# Mutations in a minibinder against Grg1

The target is the glucose-repressible protein Grg1, from Dikarya.

Target sequence: MESAKQAINYVSETIQGAASGASKETNKEIAKDNNVNVGTRLSAAKDAVGDKVDQTTHENKAEAHKQYAKA

Starting binder sequence: QIRALILINLMLNAFFLEKVEKSDNLTEEEVSSVKRTLLSIRRKLSRLKESFPEGSEDKKFVSRIIDDVEDMIDILEIIEEVLKDERRESQ

A model of the two together, with the target as the first chain:
């Protein structure tokens, strides 16, 4: 049934969003660590940008699946 | 509609990625400029949020976009500190 497929995709995108969010927070922590060299800190900060974009993308896809399932 | 708000969020994501993550030579001035732009966008989104009824799906979605912009600003402030530390180490 189409509603079940949308619910499965909602869960999948929600999990991927949470994983991207966790990666983002880890990278933010690395970037703030004064014991880590500045090159690695800058690389981690840029990775946090990518993680934020990935997190938001998955959250938007999850929202789309949720809205479609409610129809 | 939600479709327009999703487009705004996609454009913000593309802007953030292109200006920051894909930049080969990111400077303190460039980071400050992106932050000022995001602060301006945040103010405009706050005004837009007030045009929606309390509890509406549109208002909830705009609130999410505002949260996203605040998180982007947070990351930019981290980058500013890293770049300042890089400058100090090279002196």
């Amino acid at each position: 049934m189409e509603s079940a497929k949308q619910a499965i995709n909602y869960v999948s995108e929600t999990i991927q969003g949470a994983a991207s969010g966790a990666s983002k927070e880890t990278n933010k922590e690395i970037a703030k660590d004064n014991n880590v060299n500045v090159g690695t800190r800058l690389s981690a900060a840029k990775d946090a940008v990518g993680d934020k974009v990935d997190q938001t993308t998955h959250e938007n896809k999850a929202e789309a699946h949720k809205q479609y399932a409610k129809a | 509609q939600i479709r327009a708000l999703i487009l705004i969020n996609l454009m913000l994501n593309a802007f953030f990625l292109e200006k920051v993550e894909k930049s080969d030579n990111l400077t303190e001035e460039e980071v400050s400029s992106v932050k000022r732009t995001l602060l301006s966008i945040r103010r405009k989104l706050s005004r837009l949020k007030e045009s929606f009824p309390e509890g509406s799906e549109d208002k909830k979605f705009v609130s999410r976009i505002i949260d996203d912009v605040e998180d982007m600003i947070d990351i930019l402030e981290i980058i500013e500190e890293v770049l300042k530390d890089e400058r100090r180490e090279s002196q």

All structures and binding effects described here come from computation rather than measurement.

## D68→N and E89→G

Adding D68→N and E89→G to the binder should weaken predicted binding. Neutral N68 hydrogen-bonds to target K52 in place of the aspartate's salt bridge, while G89 gives up contact with target V38. Either loss could outweigh the relief of repulsion from target E59. The starting sequence remains the working design.

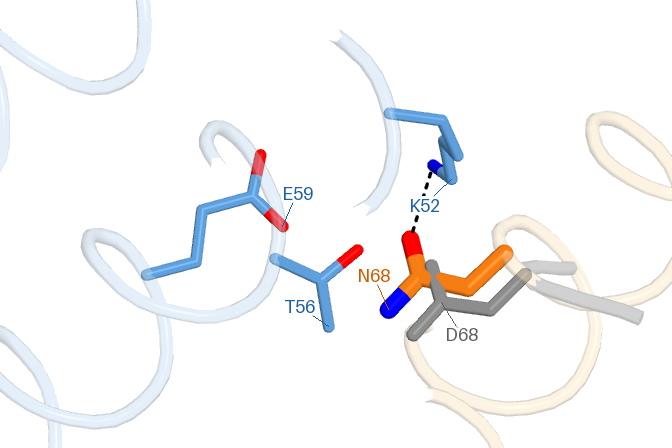
D68→N beside target K52, T56 and E59, with the old side chain gray, the new one orange and target residues blue. Here and below, any dashes link polar atoms that lie close in one sampled model; some don't hold up in repeat predictions, and the text doesn't count them.

## I75→W

The I75→W mutant is predicted to bind less tightly than the working design and is dropped. In the binder's third helix, I75 rests against target K28, A48 and K52. Tryptophan reaches target A45 and V49 but leaves K52, as does the packing of binder D68, suggesting that the bulky ring disturbs the fit around this lysine.

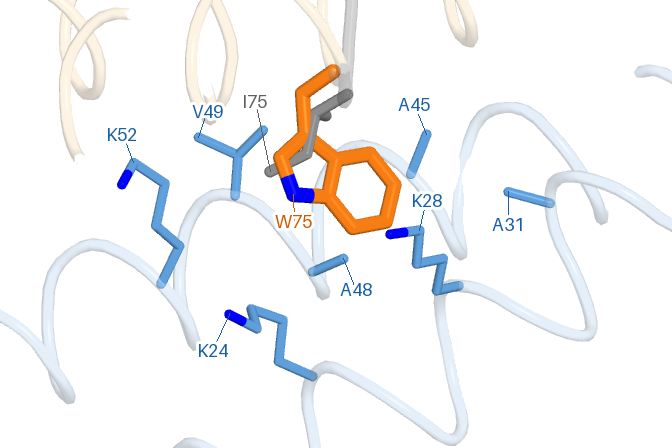
I75→W with target K24, K28, A31, A45, A48, V49 and K52.

## L17→Y and M72→E

The mutant with L17→Y and M72→E is expected to bind more strongly than the working design. Tyrosine keeps leucine's contact with target V53. Where methionine had no steady partner, E72 lies against target K52, a plausible place for negative charge, although no salt bridge appears. The binder's first helix also gains contacts with target N60, E63 and Q67. The mutations cannot be credited separately, and both enter the working design.

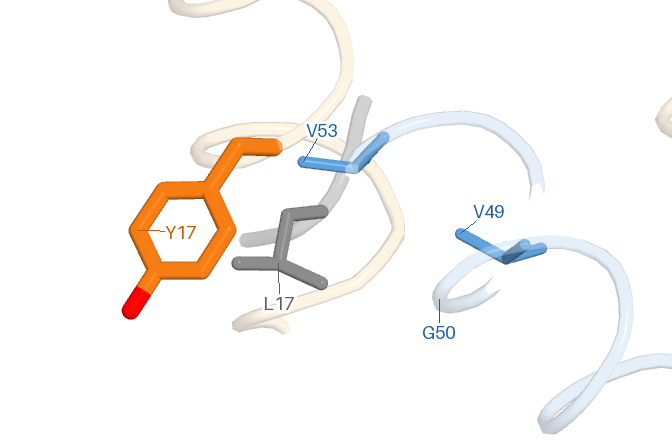
L17→Y with target V49, G50 and V53.

## R3→L

Introducing R3→L, near the binder's N-terminus, is predicted to tighten binding. Neither side chain holds a steady target contact in this comparison, so the contacts do not explain the gain. L3 is carried forward.

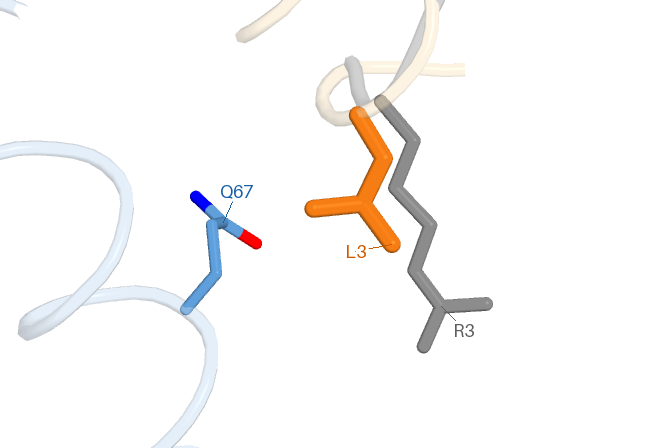
R3→L near target Q67.

## S46→V

The S46→V mutant is expected to bind about as tightly as the working design. Neither residue at this position in the binder's second helix engages the target, consistent with the neutral result. Serine stays.

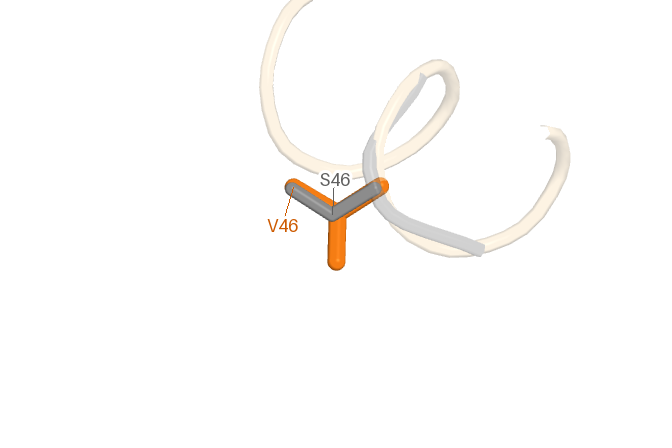
S46→V, with no target residue close enough to be drawn.

## N9→Q and E21→F

With N9→Q and E21→F, the binder is predicted to bind more weakly. Q9 preserves the hydrogen bond to target N60 and adds contact with T56, while F21 adds target K46 to the existing V49 and G50 contacts. Binder F16, however, leaves target V53, so the larger side chains may shift the first helix. Neither is kept.

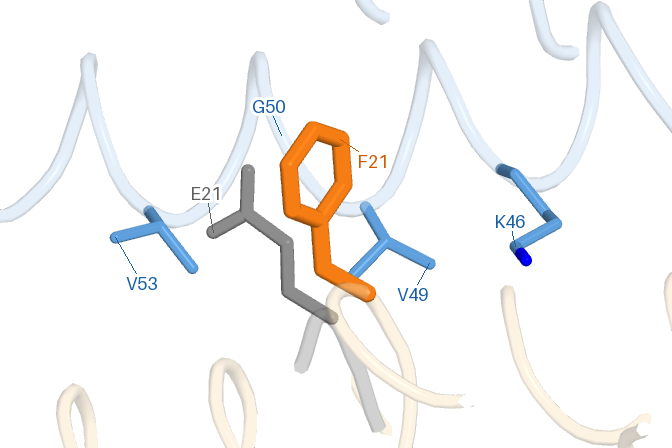
E21→F with target K46, V49, G50 and V53.

## D68→F and L83→A

Combining D68→F with L83→A should make modelled binding much weaker. F68 lies against target E59 and abandons both the salt bridge and the packing with K52, while A83 loses leucine's glancing contact with target L42. As with D68→N, removing the charge may be costly, but neither mutant isolates it. The pair is discarded.

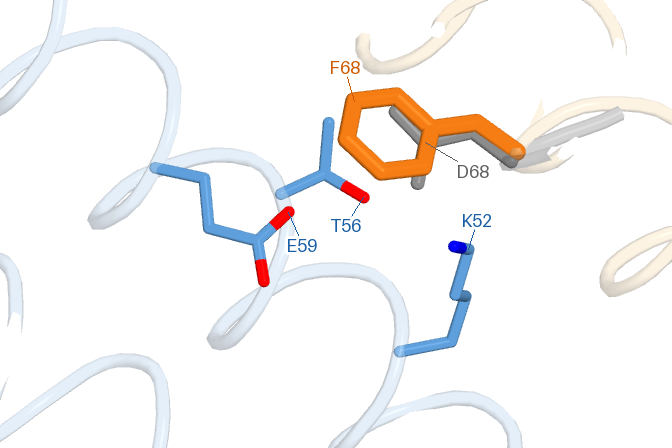
D68→F with target K52, T56 and E59.

## R64→M and D74→R

The mutant carrying R64→M and D74→R is predicted to bind far less tightly and is set aside. It cannot be placed reliably on the target, so its contacts are uncertain. Binder R64 had formed a salt bridge with target E63, and D74 with target K28. Methionine cannot pair with a charge, and arginine would probably repel the lysine.

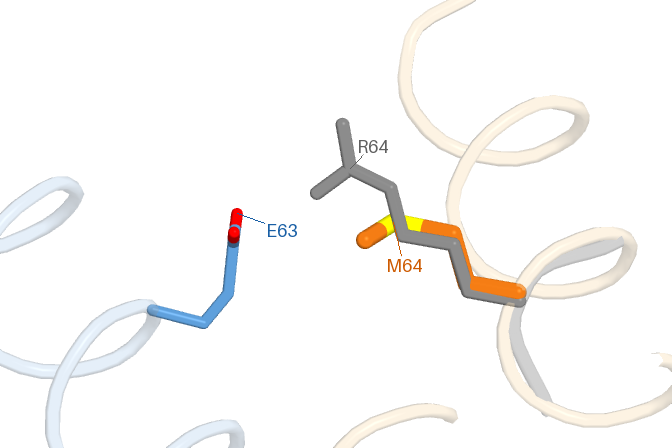
R64→M near target E63, with the mutant laid onto the earlier design's pose.

## I2→V and E86→Q

The mutant with I2→V and E86→Q is predicted to show stronger binding than the working design. The smaller V2 retains target Q67 and also touches E63, perhaps letting the helix tip sit closer. Q86 meets target V38 as glutamate did, but without a charge beside that nonpolar side chain. Either could help, and both join the working design.

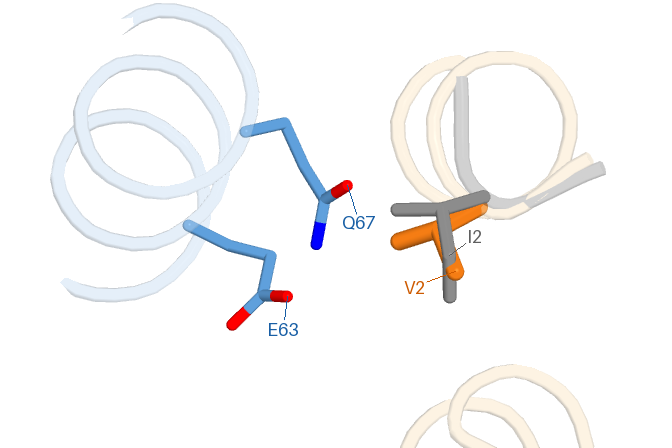
I2→V with target E63 and Q67.

## F16→Y and Y17→W

Adding F16→Y and Y17→W is expected to weaken binding greatly. Binder F16 spans target V49, K52 and V53, whereas Y16 keeps only V49, possibly because its hydroxyl suits this largely nonpolar surface poorly. W17 still meets only target V53 despite its size. Position 16 is the likelier cause, though not isolated, and both mutations are dropped.

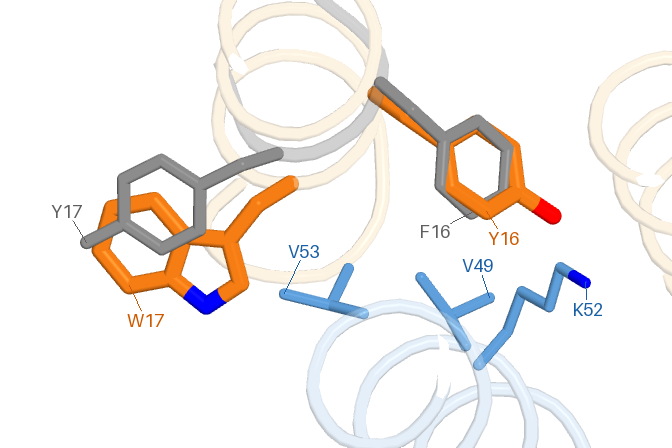
F16→Y and Y17→W with target V49, K52 and V53.

## N9→L and F16→L

The mutant with N9→L and F16→L is expected to bind much less tightly than the working design. L9 touches target T56 but cannot replace asparagine's hydrogen bond to N60. L16 only grazes target V49, suggesting that leucine cannot cover the patch as a phenyl ring does. The binder's N-terminus also loses its hold on target Q67. The working design stands.

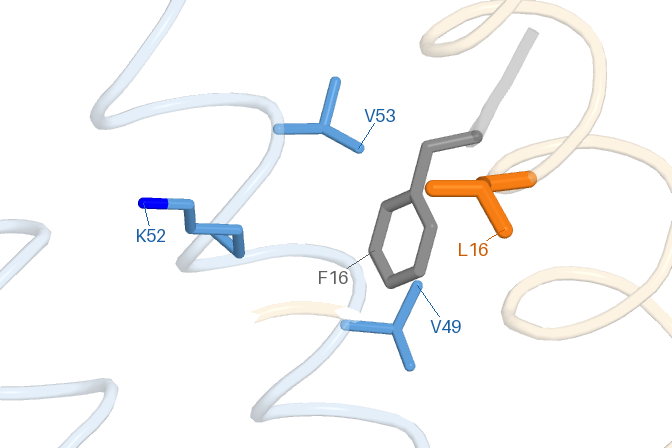
F16→L with target V49, K52 and V53.

## F61→D and Q86→L

With F61→D and Q86→L, computed binding is far weaker. Binder F61 rests against target E63, whereas aspartate makes no steady contact and may be repelled by that glutamate. L86 preserves the contact with target V38, making position 61 the more likely source of the loss. Neither mutation is retained.

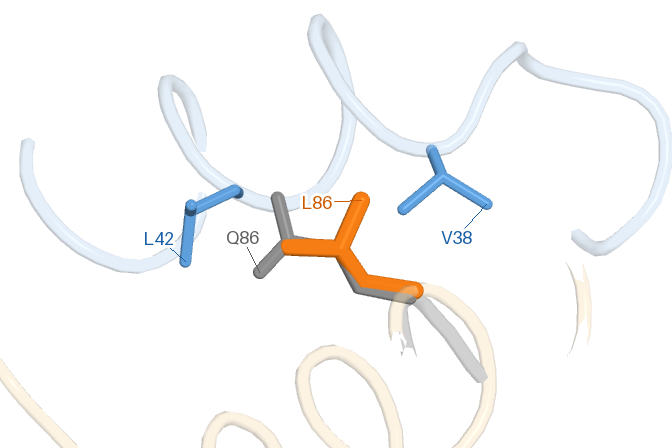
Q86→L with target V38 and L42.

## N13→F

Introducing N13→F should weaken predicted binding sharply. In the binder's first helix, N13 hydrogen-bonds to target T57 and the backbone of V53, and fits against V53 and T56. Phenylalanine cannot make those bonds and instead occupies target V49, K52 and V53, while the binder's N-terminus leaves target E63 and Q67. Asparagine appears to hold the helix in register, and it stays.

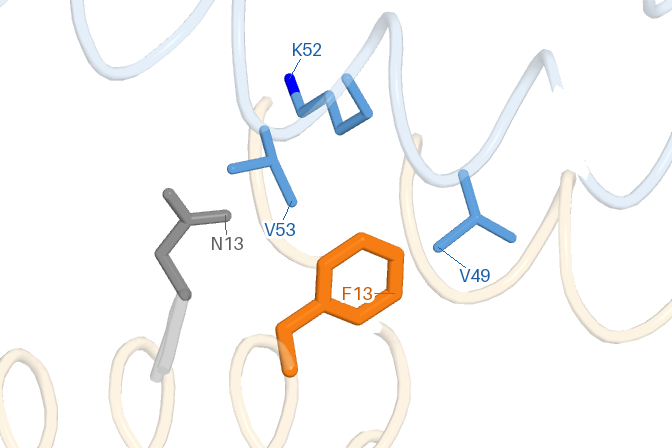
N13→F with target V49, K52 and V53, with the old binder laid onto the new pose.

## N13→T and D85→E

The mutant with N13→T and D85→E is predicted to bind less tightly than the working design. Although polar, T13 keeps only the contact with target T56, suggesting that the hydrogen bonds need asparagine's reach and geometry. E85 preserves the charge but trades the salt bridge with target R41 for contact with V38. Both are left behind.

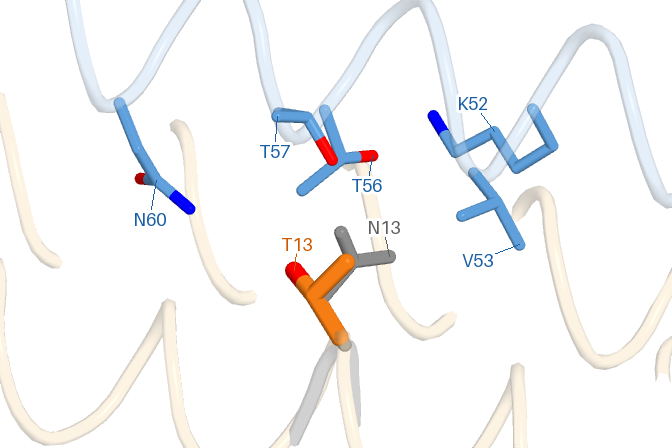
N13→T with target K52, V53, T56, T57 and N60.

## L10→Q and E21→L

The mutant with L10→Q and E21→L is expected to bind on par with the working design. Q10 replaces packing on target N60 with hydrogen bonds to T57 and N60. L21 keeps target V49 but loses G50, and binder F16 leaves target V53. Gains and losses may cancel, and the working design is unchanged.

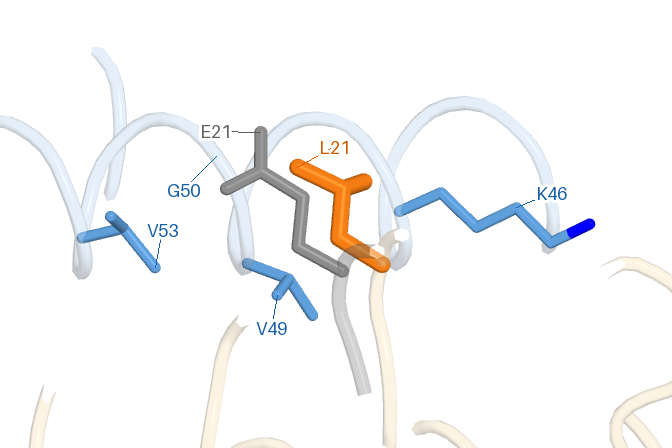
E21→L with target K46, V49, G50 and V53.

## V2→A and E81→R

Adding V2→A and E81→R should make modelled binding weaker. A2 keeps target Q67 but no longer reaches E63, and neighbouring binder residues L3 and I6 lose contacts too. Where E81 had no steady partner, R81 brings positive charge near target R41. Looser packing and repulsion may both contribute, and the pair is not adopted.

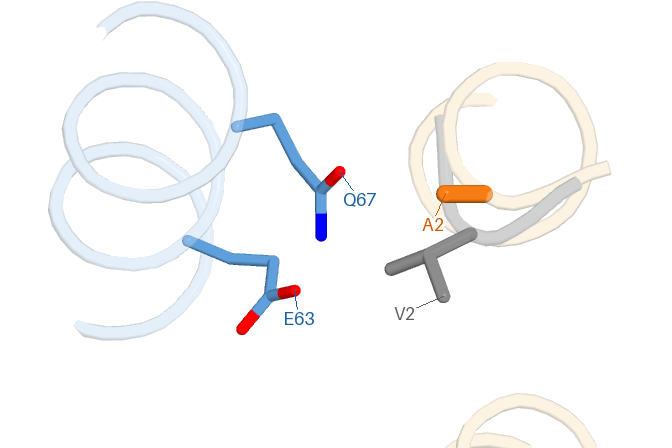
V2→A with target E63 and Q67.

## The resulting design

The best design carries I2→V, R3→L, L17→Y, M72→E and E86→Q. It is predicted to bind far better than the starting binder, with a confidently modelled interface.

Final sequence: QVLALILINLMLNAFFYEKVEKSDNLTEEEVSSVKRTLLSIRRKLSRLKESFPEGSEDKKFVSRIIDDVEDEIDILEIIEEVLKDQRRESQ

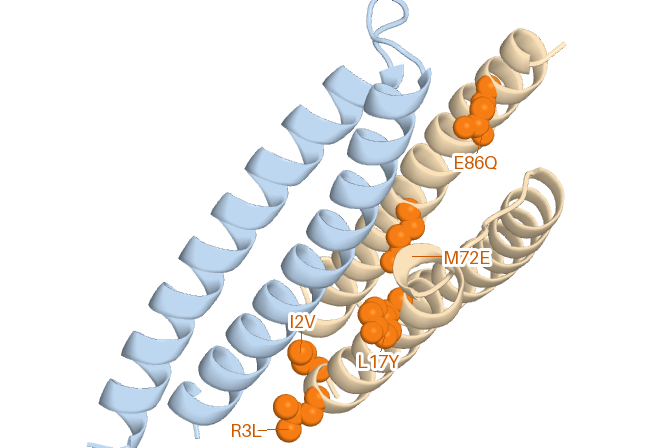
The whole final complex, with the target pale blue, the binder pale orange and side chains that differ from the start as orange spheres.

## What the predictions favor

The predictions favor a binder that lays its first and third helices along the target's helical surface. On the first, the clearest preference is for asparagine at position 13, bonding to target T57 and the V53 backbone. Paired mutations also point to phenylalanine at 16 over target V49, K52 and V53, and an amide at 9 for target N60. The preferred helix has V2 and L3 near target Q67, and Y17 on target V53.

On the third helix, acidic binder residues D68, D71, D74 and D85 complement target K24, K28, K52 and R41, with E72 also beside K52. This charge pattern is inferred from paired mutations and, for D71, from the structure alone. Binder F61 covers target E63, aliphatic I75, I78, V82 and L83 supply packing, and neutral Q86 sits on target V38.

The predictions argue against bulky rings at binder positions 13 and 75. Less directly, they disfavor replacing F16, removing the acid at 68, introducing one at 61, or placing arginine at 74 or 81, near the target's positive charges.